Engineer: The target is the bacterial ribonuclease VapC: MMKLTLDSSVIIAALRKQEPMHHQCRLLLQQVKEGKYMALESAIVLVEVTAAIRRRTGSRRLARQVRENLLQLDFLFFLELTESRMNSAARIGERVSLKGMDAIIAQVAEEEDSVLVTLDREFAEKVAEIVSVEEVEKLLAEG

The starting nanobody, numbered sequentially, is: QVQLVESGGGLVQPGRSLRLSCAASGYTLIDKIVAWYRQAPGKQRELVASILSDGRTAYADSVKGRFTISRDNGKNTVYLQMNSLKPEDTAVYYCNVPSEKYWGQGTQVTVSS

Folding the sequences together gives this model.
Amino acid sequence: MMKLTLDSSVIIAALRKQEPMHHQCRLLLQQVKEGKYMALESAIVLVEVTAAIRRRTGSRRLARQVRENLLQLDFLFFLELTESRMNSAARIGERVSLKGMDAIIAQVAEEEDSVLVTLDREFAEKVAEIVSVEEVEKLLAEG
Amino acid sequence: QVQLVESGGGLVQPGRSLRLSCAASGYTLIDKIVAWYRQAPGKQRELVASILSDGRTAYADSVKGRFTISRDNGKNTVYLQMNSLKPEDTAVYYCNVPSEKYWGQGTQVTVSS
């Protein structure tokens, strides 16, 4: 069984019908809920997704509901932002030219030996030599 | 080398309980994510329950309210308490550390009248 690390773009797309990849990302998140995959996330992703929903919708209630639902989603786990993990993420930032949040997300995939899933092709290309990366569509085709 | 050993399976009547154990040697489970999986004949292995190092748990919908995953700090062991067993729970049960690729032989649970 495959372990995944989803970046915020995948989760936001799963939550918003306006996103071009909405249906595919929603199906992937459903496969996580069903236990086909285990998703291991940086806790920063919870913050990023919640903030994005609040900003894009203007709704405090919807942002809170999203946060609560993600914390309760079976087989999706948010890993702590410890000093050790942040130092490891910073060292990834030494090796690869990344935004800070991207380095934090990549750190989880490196630590857990999970497959990173992102809608950001530049991020995927930059980290492909240090973590396994896969596209949403390919994961859905595998089953 | 790391070894994970599942035990506690058996043949039981519907409505009864079993407690499965996952013990590790050469490896500490306390700071790891540990999961229980099951596989019935001719079916894909499915995730049943998970426990994180901080004690957070998750369960498949089919077992929620009946199964409890837990950790014993002193014994380097993770348990699956299975209550109100149903024939649909018949399977080989495996424990696994998702960050590692280790699988044991599993323990058979058979629920039959």
């Amino acid at each position: 069984m495959m372990k995944l690390t989803l970046d915020s773009s995948v989760i936001i797309a799963a939550l918003r019908k306006q996103e071009p990849m909405h249906h595919q990302c929603r199906l992937l998140l459903q496969q996580v809920k069903e236990g086909k995959y285990m998703a291991l996330e940086s806790a920063i992703v919870l913050v990023e997704v919640t903030a994005a929903i609040r900003r894009r919708t203007g709704s405090r209630r919807l942002a809170r509901q999203v946060r609560e639902n993600l914390l309760q989603l079976d087989f999706l786990f948010f890993l702590e932002l410890t000093e050790s993990r942040m130092n490891s993420a910073a060292r990834i930032g030494e090796r690869v030219s990344l935004k800070g949040m991207d380095a934090i997300i990549a750190q989880v995939a490196e630590e857990e030996d999970s497959v990173l899933v992102t809608l950001d092709r530049e991020f995927a290309e930059k980290v492909a030599e240090i973590v396994s990366v896969e596209e949403v569509e390919k994961l859905l085709a595998e089953g | 080398q790391v070894q994970l050993v599942e035990s506690g399976g058996g043949l039981v009547q519907p409505g009864r309980s079993l407690r499965l154990s996952c013990a590790a040697s050469g490896y500490t489970l306390i700071d790891k994510i540990v999961a229980w999986y099951r596989q019935a004949p001719g079916k894909q292995r499915e995730l049943v329950a998970s426990i994180l190092s901080d004690g957070r748990t998750a369960y498949a919908d089919s077992v929620k309210g009946r199964f409890t995953i837990s950790r014993d700090n002193g014994k380097n062991t993770v348990y699956l308490q299975m209550n109100s067993l149903k024939p649909e729970d018949t399977a080989v049960y495996y424990c696994n550390v998702p960050s590692e690729k280790y699988w044991g032989q599993g323990t058979q649970v058979t629920v039959s009248s």

Analyst: All structures and binding effects here are model predictions, not experimental findings.

Engineer: The first mutant carries Ile30→Ser, in the binder's CDR1. What happens?

Analyst: Predicted affinity is essentially unchanged. Neither isoleucine nor serine makes lasting contact with the target, so a polar side chain here appears to have little to gain or lose. The starting design remains the baseline.

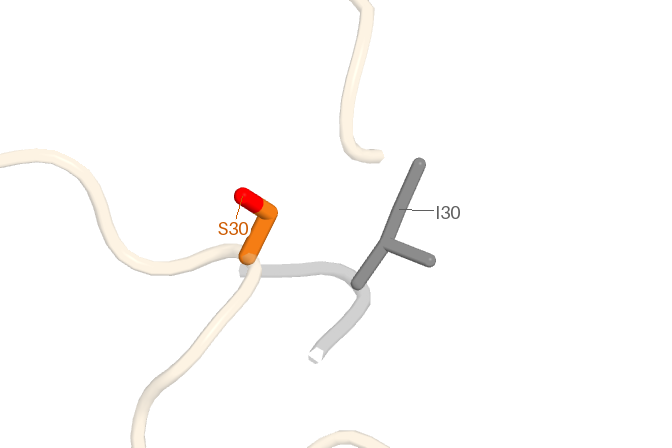
Ile30→Ser, with no target residue near enough to draw; close-ups show old side chains in gray, new ones in orange and target residues in blue. These views use one predicted model apiece and draw its polar contacts as dashes; the description keeps to bonds found in a majority of the models.

Engineer: What about Ile33→Tyr, also in CDR1?

Analyst: It is strongly disfavored by the calculation. Ile33 rests against Met38 and Leu40, hydrophobic residues on a target strand. With tyrosine, no reliable bound arrangement emerges, so there are no new contacts to inspect. The ring may fit this patch poorly. Ile33 stays.

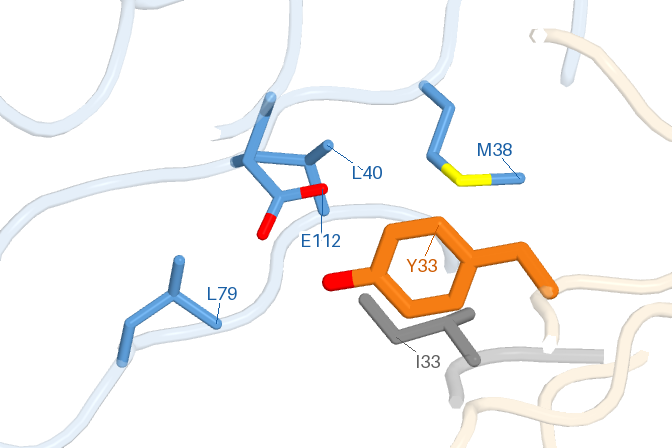
Ile33→Tyr beside the target's Met38, Leu40, Leu79 and Glu112.

Engineer: How does Ser50→Leu in CDR2 fare?

Analyst: The modelled interface improves greatly. Serine only grazes the target's Met38, Phe75 and Phe77, whereas leucine nestles against them and reaches Met1 too. Elsewhere, the binder's Tyr37 gains a hydrogen bond to the Met1 backbone, its Leu47 meets Met1, and its Arg56 settles against Phe77. A nonpolar side chain probably suits these greasy surroundings better than a hydroxyl. This mutant becomes the baseline.

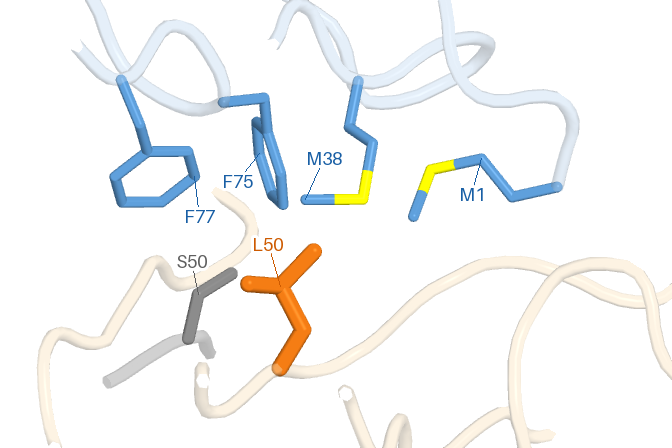
Ser50→Leu among the target's Met1, Met38, Phe75 and Phe77.

Engineer: With that in place, what does Ile33→Leu do?

Analyst: Predicted affinity is much lower. In the baseline, Ile33 lies against the target's Met38, but the mutant cannot be placed with confidence. Leucine matches isoleucine in size and branches farther from the backbone. Taken with tyrosine, this suggests that the position depends on shape as well as hydrophobicity. The baseline holds.

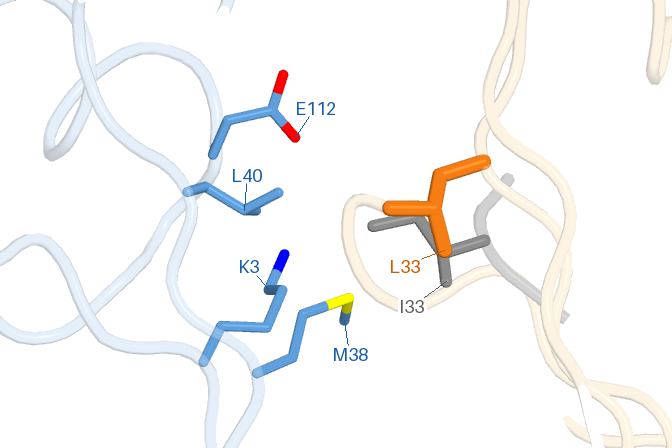
Ile33→Leu near the target's Lys3, Met38, Leu40 and Glu112.

Engineer: And Arg56→Gln, in CDR2?

Analyst: This edit is predicted to diminish binding sharply. Arg56 leans on the target's Phe77 and hydrogen-bonds to the backbone of Phe78. Glutamine is shorter and neutral, though it could in principle do both jobs. No dependable complex is predicted, so the contacts leave the loss unexplained. The edit is set aside.

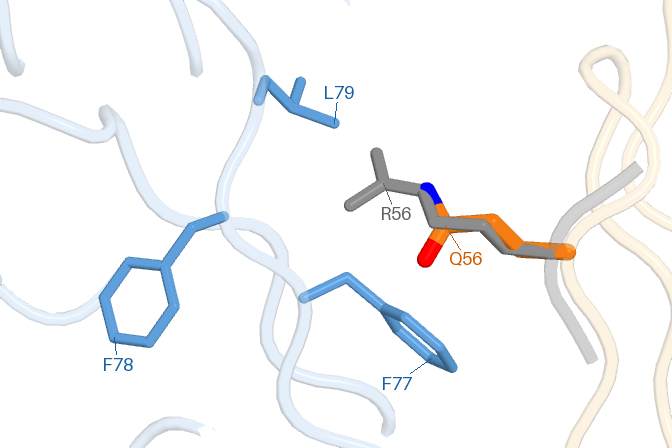
Arg56→Gln next to the target's Phe77, Phe78 and Leu79.

Engineer: Suppose Ile33→Leu and Arg56→Gln come together?

Analyst: The calculation heavily disfavors the pair. As with each edit alone, the binding mode is uncertain, and nothing can be seen to replace Ile33's contact with the target's Met38 or Arg56's hold on Phe77 and Phe78. Neither edit rescues the other, and the baseline stands.

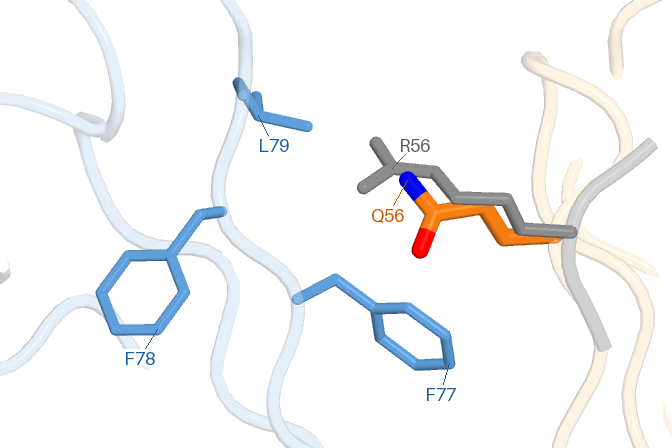
Arg56→Gln in the double mutant, overlaid on the baseline pose, with the target's Phe77, Phe78 and Leu79.

Engineer: How about Leu50→Ala with Arg56→Gln?

Analyst: That combination is predicted to boost binding. Ala50 touches only Met38 on the target, giving up leucine's contacts with Met1, Phe75 and Phe77, and the binder's Tyr37 loses its hydrogen bond to Met1. Gln56 preserves arginine's contact with Phe77 and its bond to the Phe78 backbone.

The lost contacts do not explain a gain. Since Gln56 fares badly alongside Leu50, the two positions seem coupled, perhaps because alanine lets CDR2 settle differently. Alanine with Arg56 is untested, so glutamine's own contribution is unknown. Both edits enter the baseline.

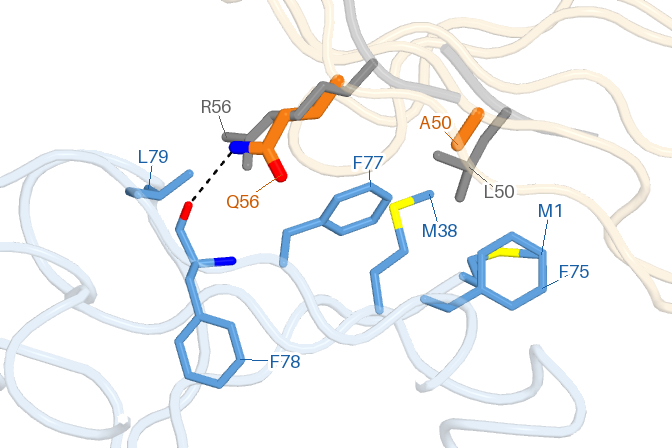
Leu50→Ala and Arg56→Gln with the target's Met1, Met38, Phe75, Phe77, Phe78 and Leu79.

Engineer: What comes of Ala35→Pro in CDR1 plus Pro98→Asn in CDR3?

Analyst: The modelled interface deteriorates badly. Pro35 reaches the target's Met38, where alanine had no stable contact. However, Pro98 sat against the target's Lys3, and asparagine merely brushes Lys3 and Asp113. The binder's Ala60 picks up Phe75 and its Glu100 picks up Met1, but Gln56 loses Phe77, and Asp54 approaches the target's similarly charged Glu80.

Adding one proline and removing another could reshape the backbone, though neither edit can be blamed individually. Both are dropped.

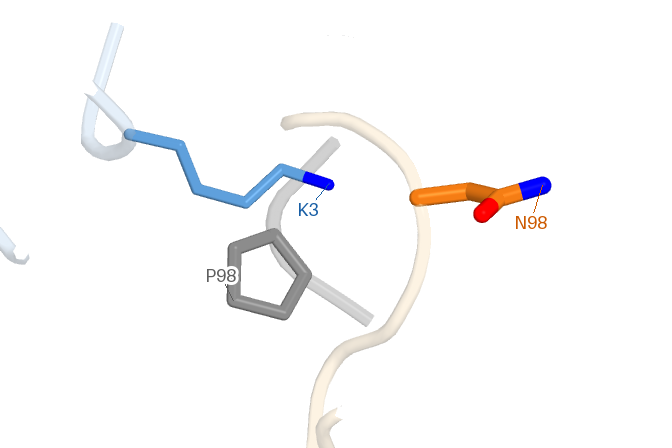
Pro98→Asn by the target's Lys3, with the baseline binder overlaid on the mutant's pose.

Engineer: What does Pro98→Lys do by itself?

Analyst: Predicted affinity falls steeply. Proline rests on the target's Lys3, while the lysine mutant yields no trustworthy placement. Plausibly, CDR3 misses proline's rigidity, and a positive charge is unwelcome beside Lys3. Pro98 is retained.

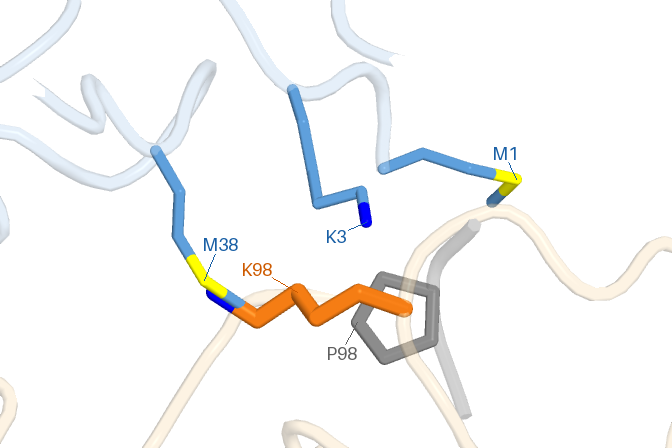
Pro98→Lys, overlaid on the baseline pose, near the target's Met1, Lys3 and Met38.

Engineer: Take Leu52→Met in CDR2 together with Ser99→Asp in CDR3. What is the result?

Analyst: They are disfavored by the calculation. Met52 keeps leucine's contact with the target's Phe77 and adds Leu40. Asp99 lies against the target's Lys3 and forms a salt bridge with it, where serine hardly made contact, and the binder's Pro98 gains Met1.

These additions do not account for the decline. Methionine's flexibility or the cost of stripping water from aspartate might offset them, but the edits cannot be separated. The baseline is unchanged.

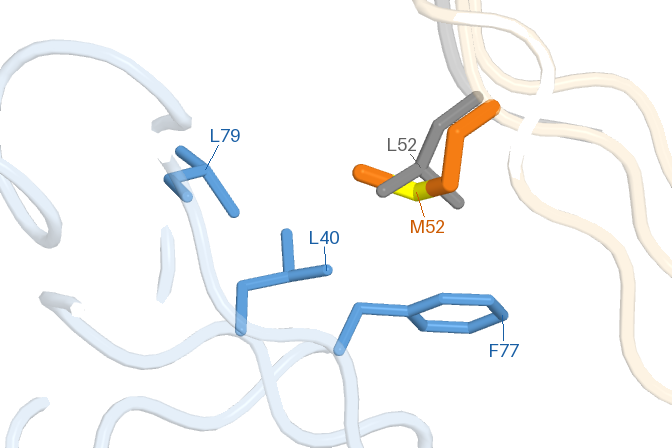
Leu52→Met facing the target's Leu40, Phe77 and Leu79.

Engineer: And Leu52→Ala with Ala58→Lys, both in CDR2?

Analyst: Together they are predicted to diminish binding greatly. Ala52 still touches the target's Phe77, as does the binder's Ala50 now. Lys58 retains alanine's contacts with Phe75 and Phe77, adds Asp74, and hydrogen-bonds to the backbones of Leu71, Leu73 and Leu76.

Again the contacts alone give no explanation. Shrinking residue 52 may cost hydrophobic burial, or confining a long charged side chain may cost more than its bonds repay. Neither edit is kept.

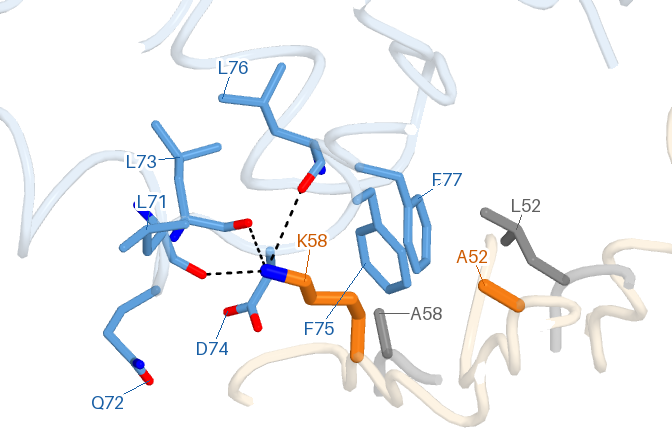
Ala58→Lys and Leu52→Ala along the target's stretch from Leu71 to Phe77.

Engineer: What happens with Ala50→Phe?

Analyst: The modelled interface deteriorates severely. Alanine touches the target's Met38, whereas phenylalanine leaves the complex without a credible pose. Leucine fitted here alongside Arg56, but a rigid aromatic ring is probably too bulky, at least with Gln56 present. Ala50 stays.

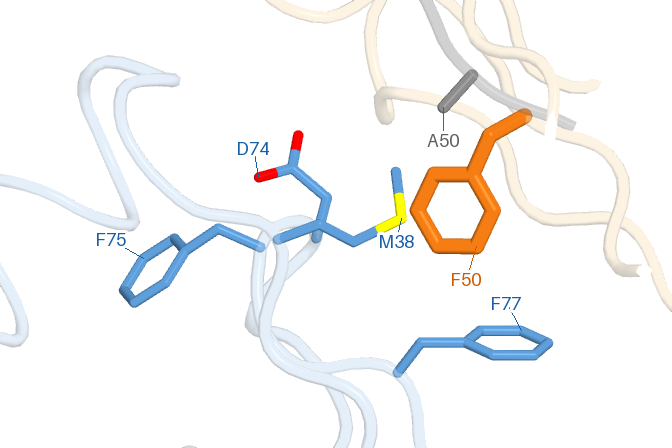
Ala50→Phe near the target's Met38, Asp74, Phe75 and Phe77.

Engineer: How does Ala58→Ser compare?

Analyst: Predicted affinity is higher. Serine keeps alanine's contacts with the target's Phe75 and Phe77 and adds a hydrogen bond to the Phe75 backbone. Its hydroxyl likely finds a polar partner while adding little bulk beside the rings. This mutant is the new baseline.

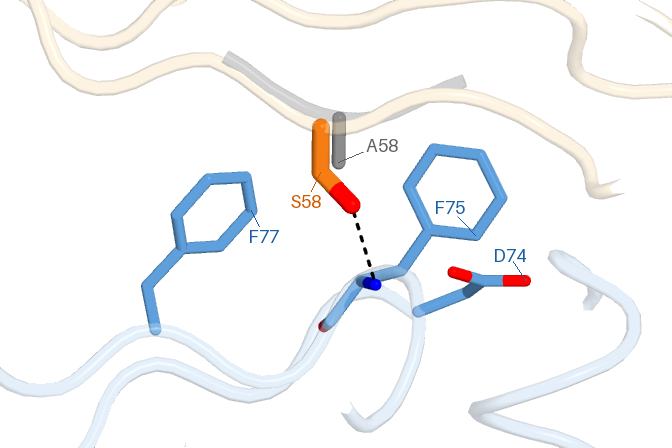
Ala58→Ser beside the target's Asp74, Phe75 and Phe77.

Engineer: What about Pro98→Lys on this Ser58 background?

Analyst: It is strongly disfavored by the calculation here too. This time a pose is available, in which the backbone of Lys98 hydrogen-bonds to the target's Lys3 in place of proline's nonpolar contact. The binder's Leu47 trades Met1 for Met38, its Ala50 gains Phe77, and its Asp54 nears the target's Glu80.

That acidic pairing also appears in the mutant containing Asn98, suggesting that losing proline shifts the binder unfavorably. The baseline keeps Pro98.

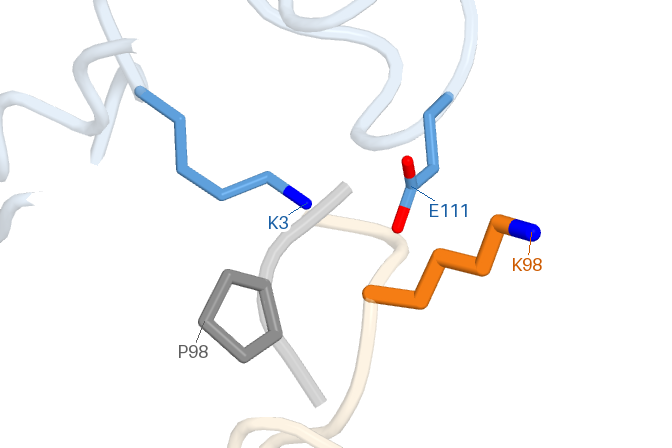
Pro98→Lys with the target's Lys3 and Glu111, the baseline binder overlaid on the mutant's pose.

Engineer: And Leu52→Phe?

Analyst: It is predicted to diminish binding by a wide margin. Leu52 contacts the target's Leu40 and Phe77 in this baseline, and with phenylalanine no convincing complex forms in the model. The larger, flat side chain may not fit against them. Leucine remains.

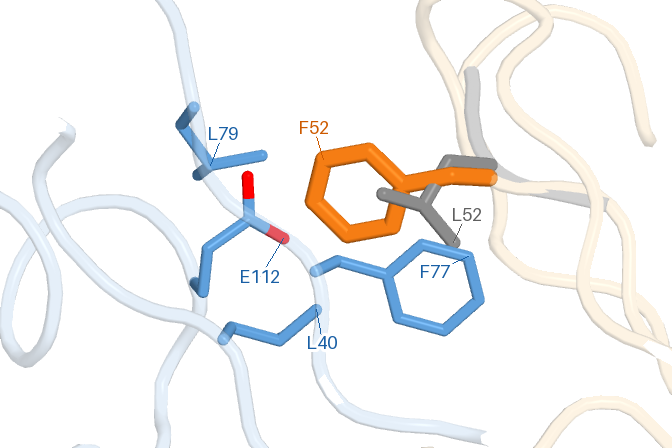
Leu52→Phe, overlaid on the baseline pose, with the target's Leu40, Phe77, Leu79 and Glu112.

Engineer: Which design is best overall?

Analyst: The one carrying Ser50→Ala, Arg56→Gln and Ala58→Ser. Its predicted affinity is far higher than the starting design's, and its interface is modelled with confidence.

Its sequence is: QVQLVESGGGLVQPGRSLRLSCAASGYTLIDKIVAWYRQAPGKQRELVAAILSDGQTSYADSVKGRFTISRDNGKNTVYLQMNSLKPEDTAVYYCNVPSEKYWGQGTQVTVSS

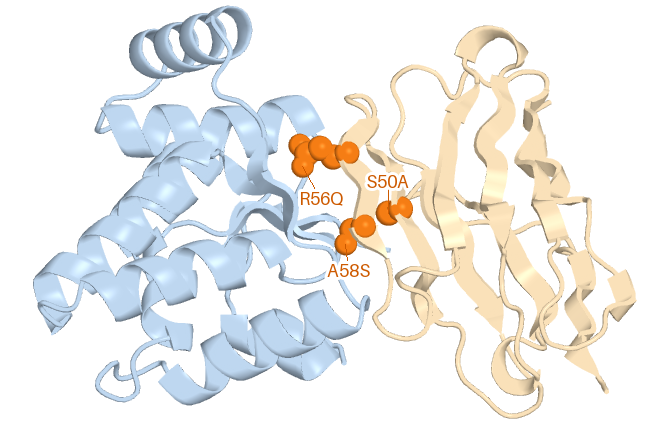
The final complex, with the target in pale blue, the binder in pale orange and side chains that differ from the start as orange spheres.

Engineer: So what does this target want from a binder?

Analyst: The predictions favor compact side chains over the hydrophobic surface formed by its Met38, Leu40, Phe75 and Phe77. On the binder, that means Ile33 against Met38 and Leu40, and Leu52 against Leu40 and Phe77. They also favor neutral polar residues that reach the target's backbone, with Ser58 bonding to Phe75 and Gln56 to Phe78, provided Gln56 is paired with a small residue such as Ala50. Pro98 is preferred against the target's Lys3.

The binder's framework contributes too, although no edit tests it. Tyr37 and Leu47 cover Met1, Leu47 and Ala60 meet Phe75, and Asp61 and Lys64 form salt bridges with the target's Lys33 and Asp74, respectively. Asp61 also sits near Asp74, a possible repulsion.

The calculations argue against aromatic rings at binder positions 33, 50 and 52, leucine at 33, Gln56 combined with Leu50, and lysine at 98. Extra contacts alone are a poor guide, since several mutants gain them while predicted affinity falls.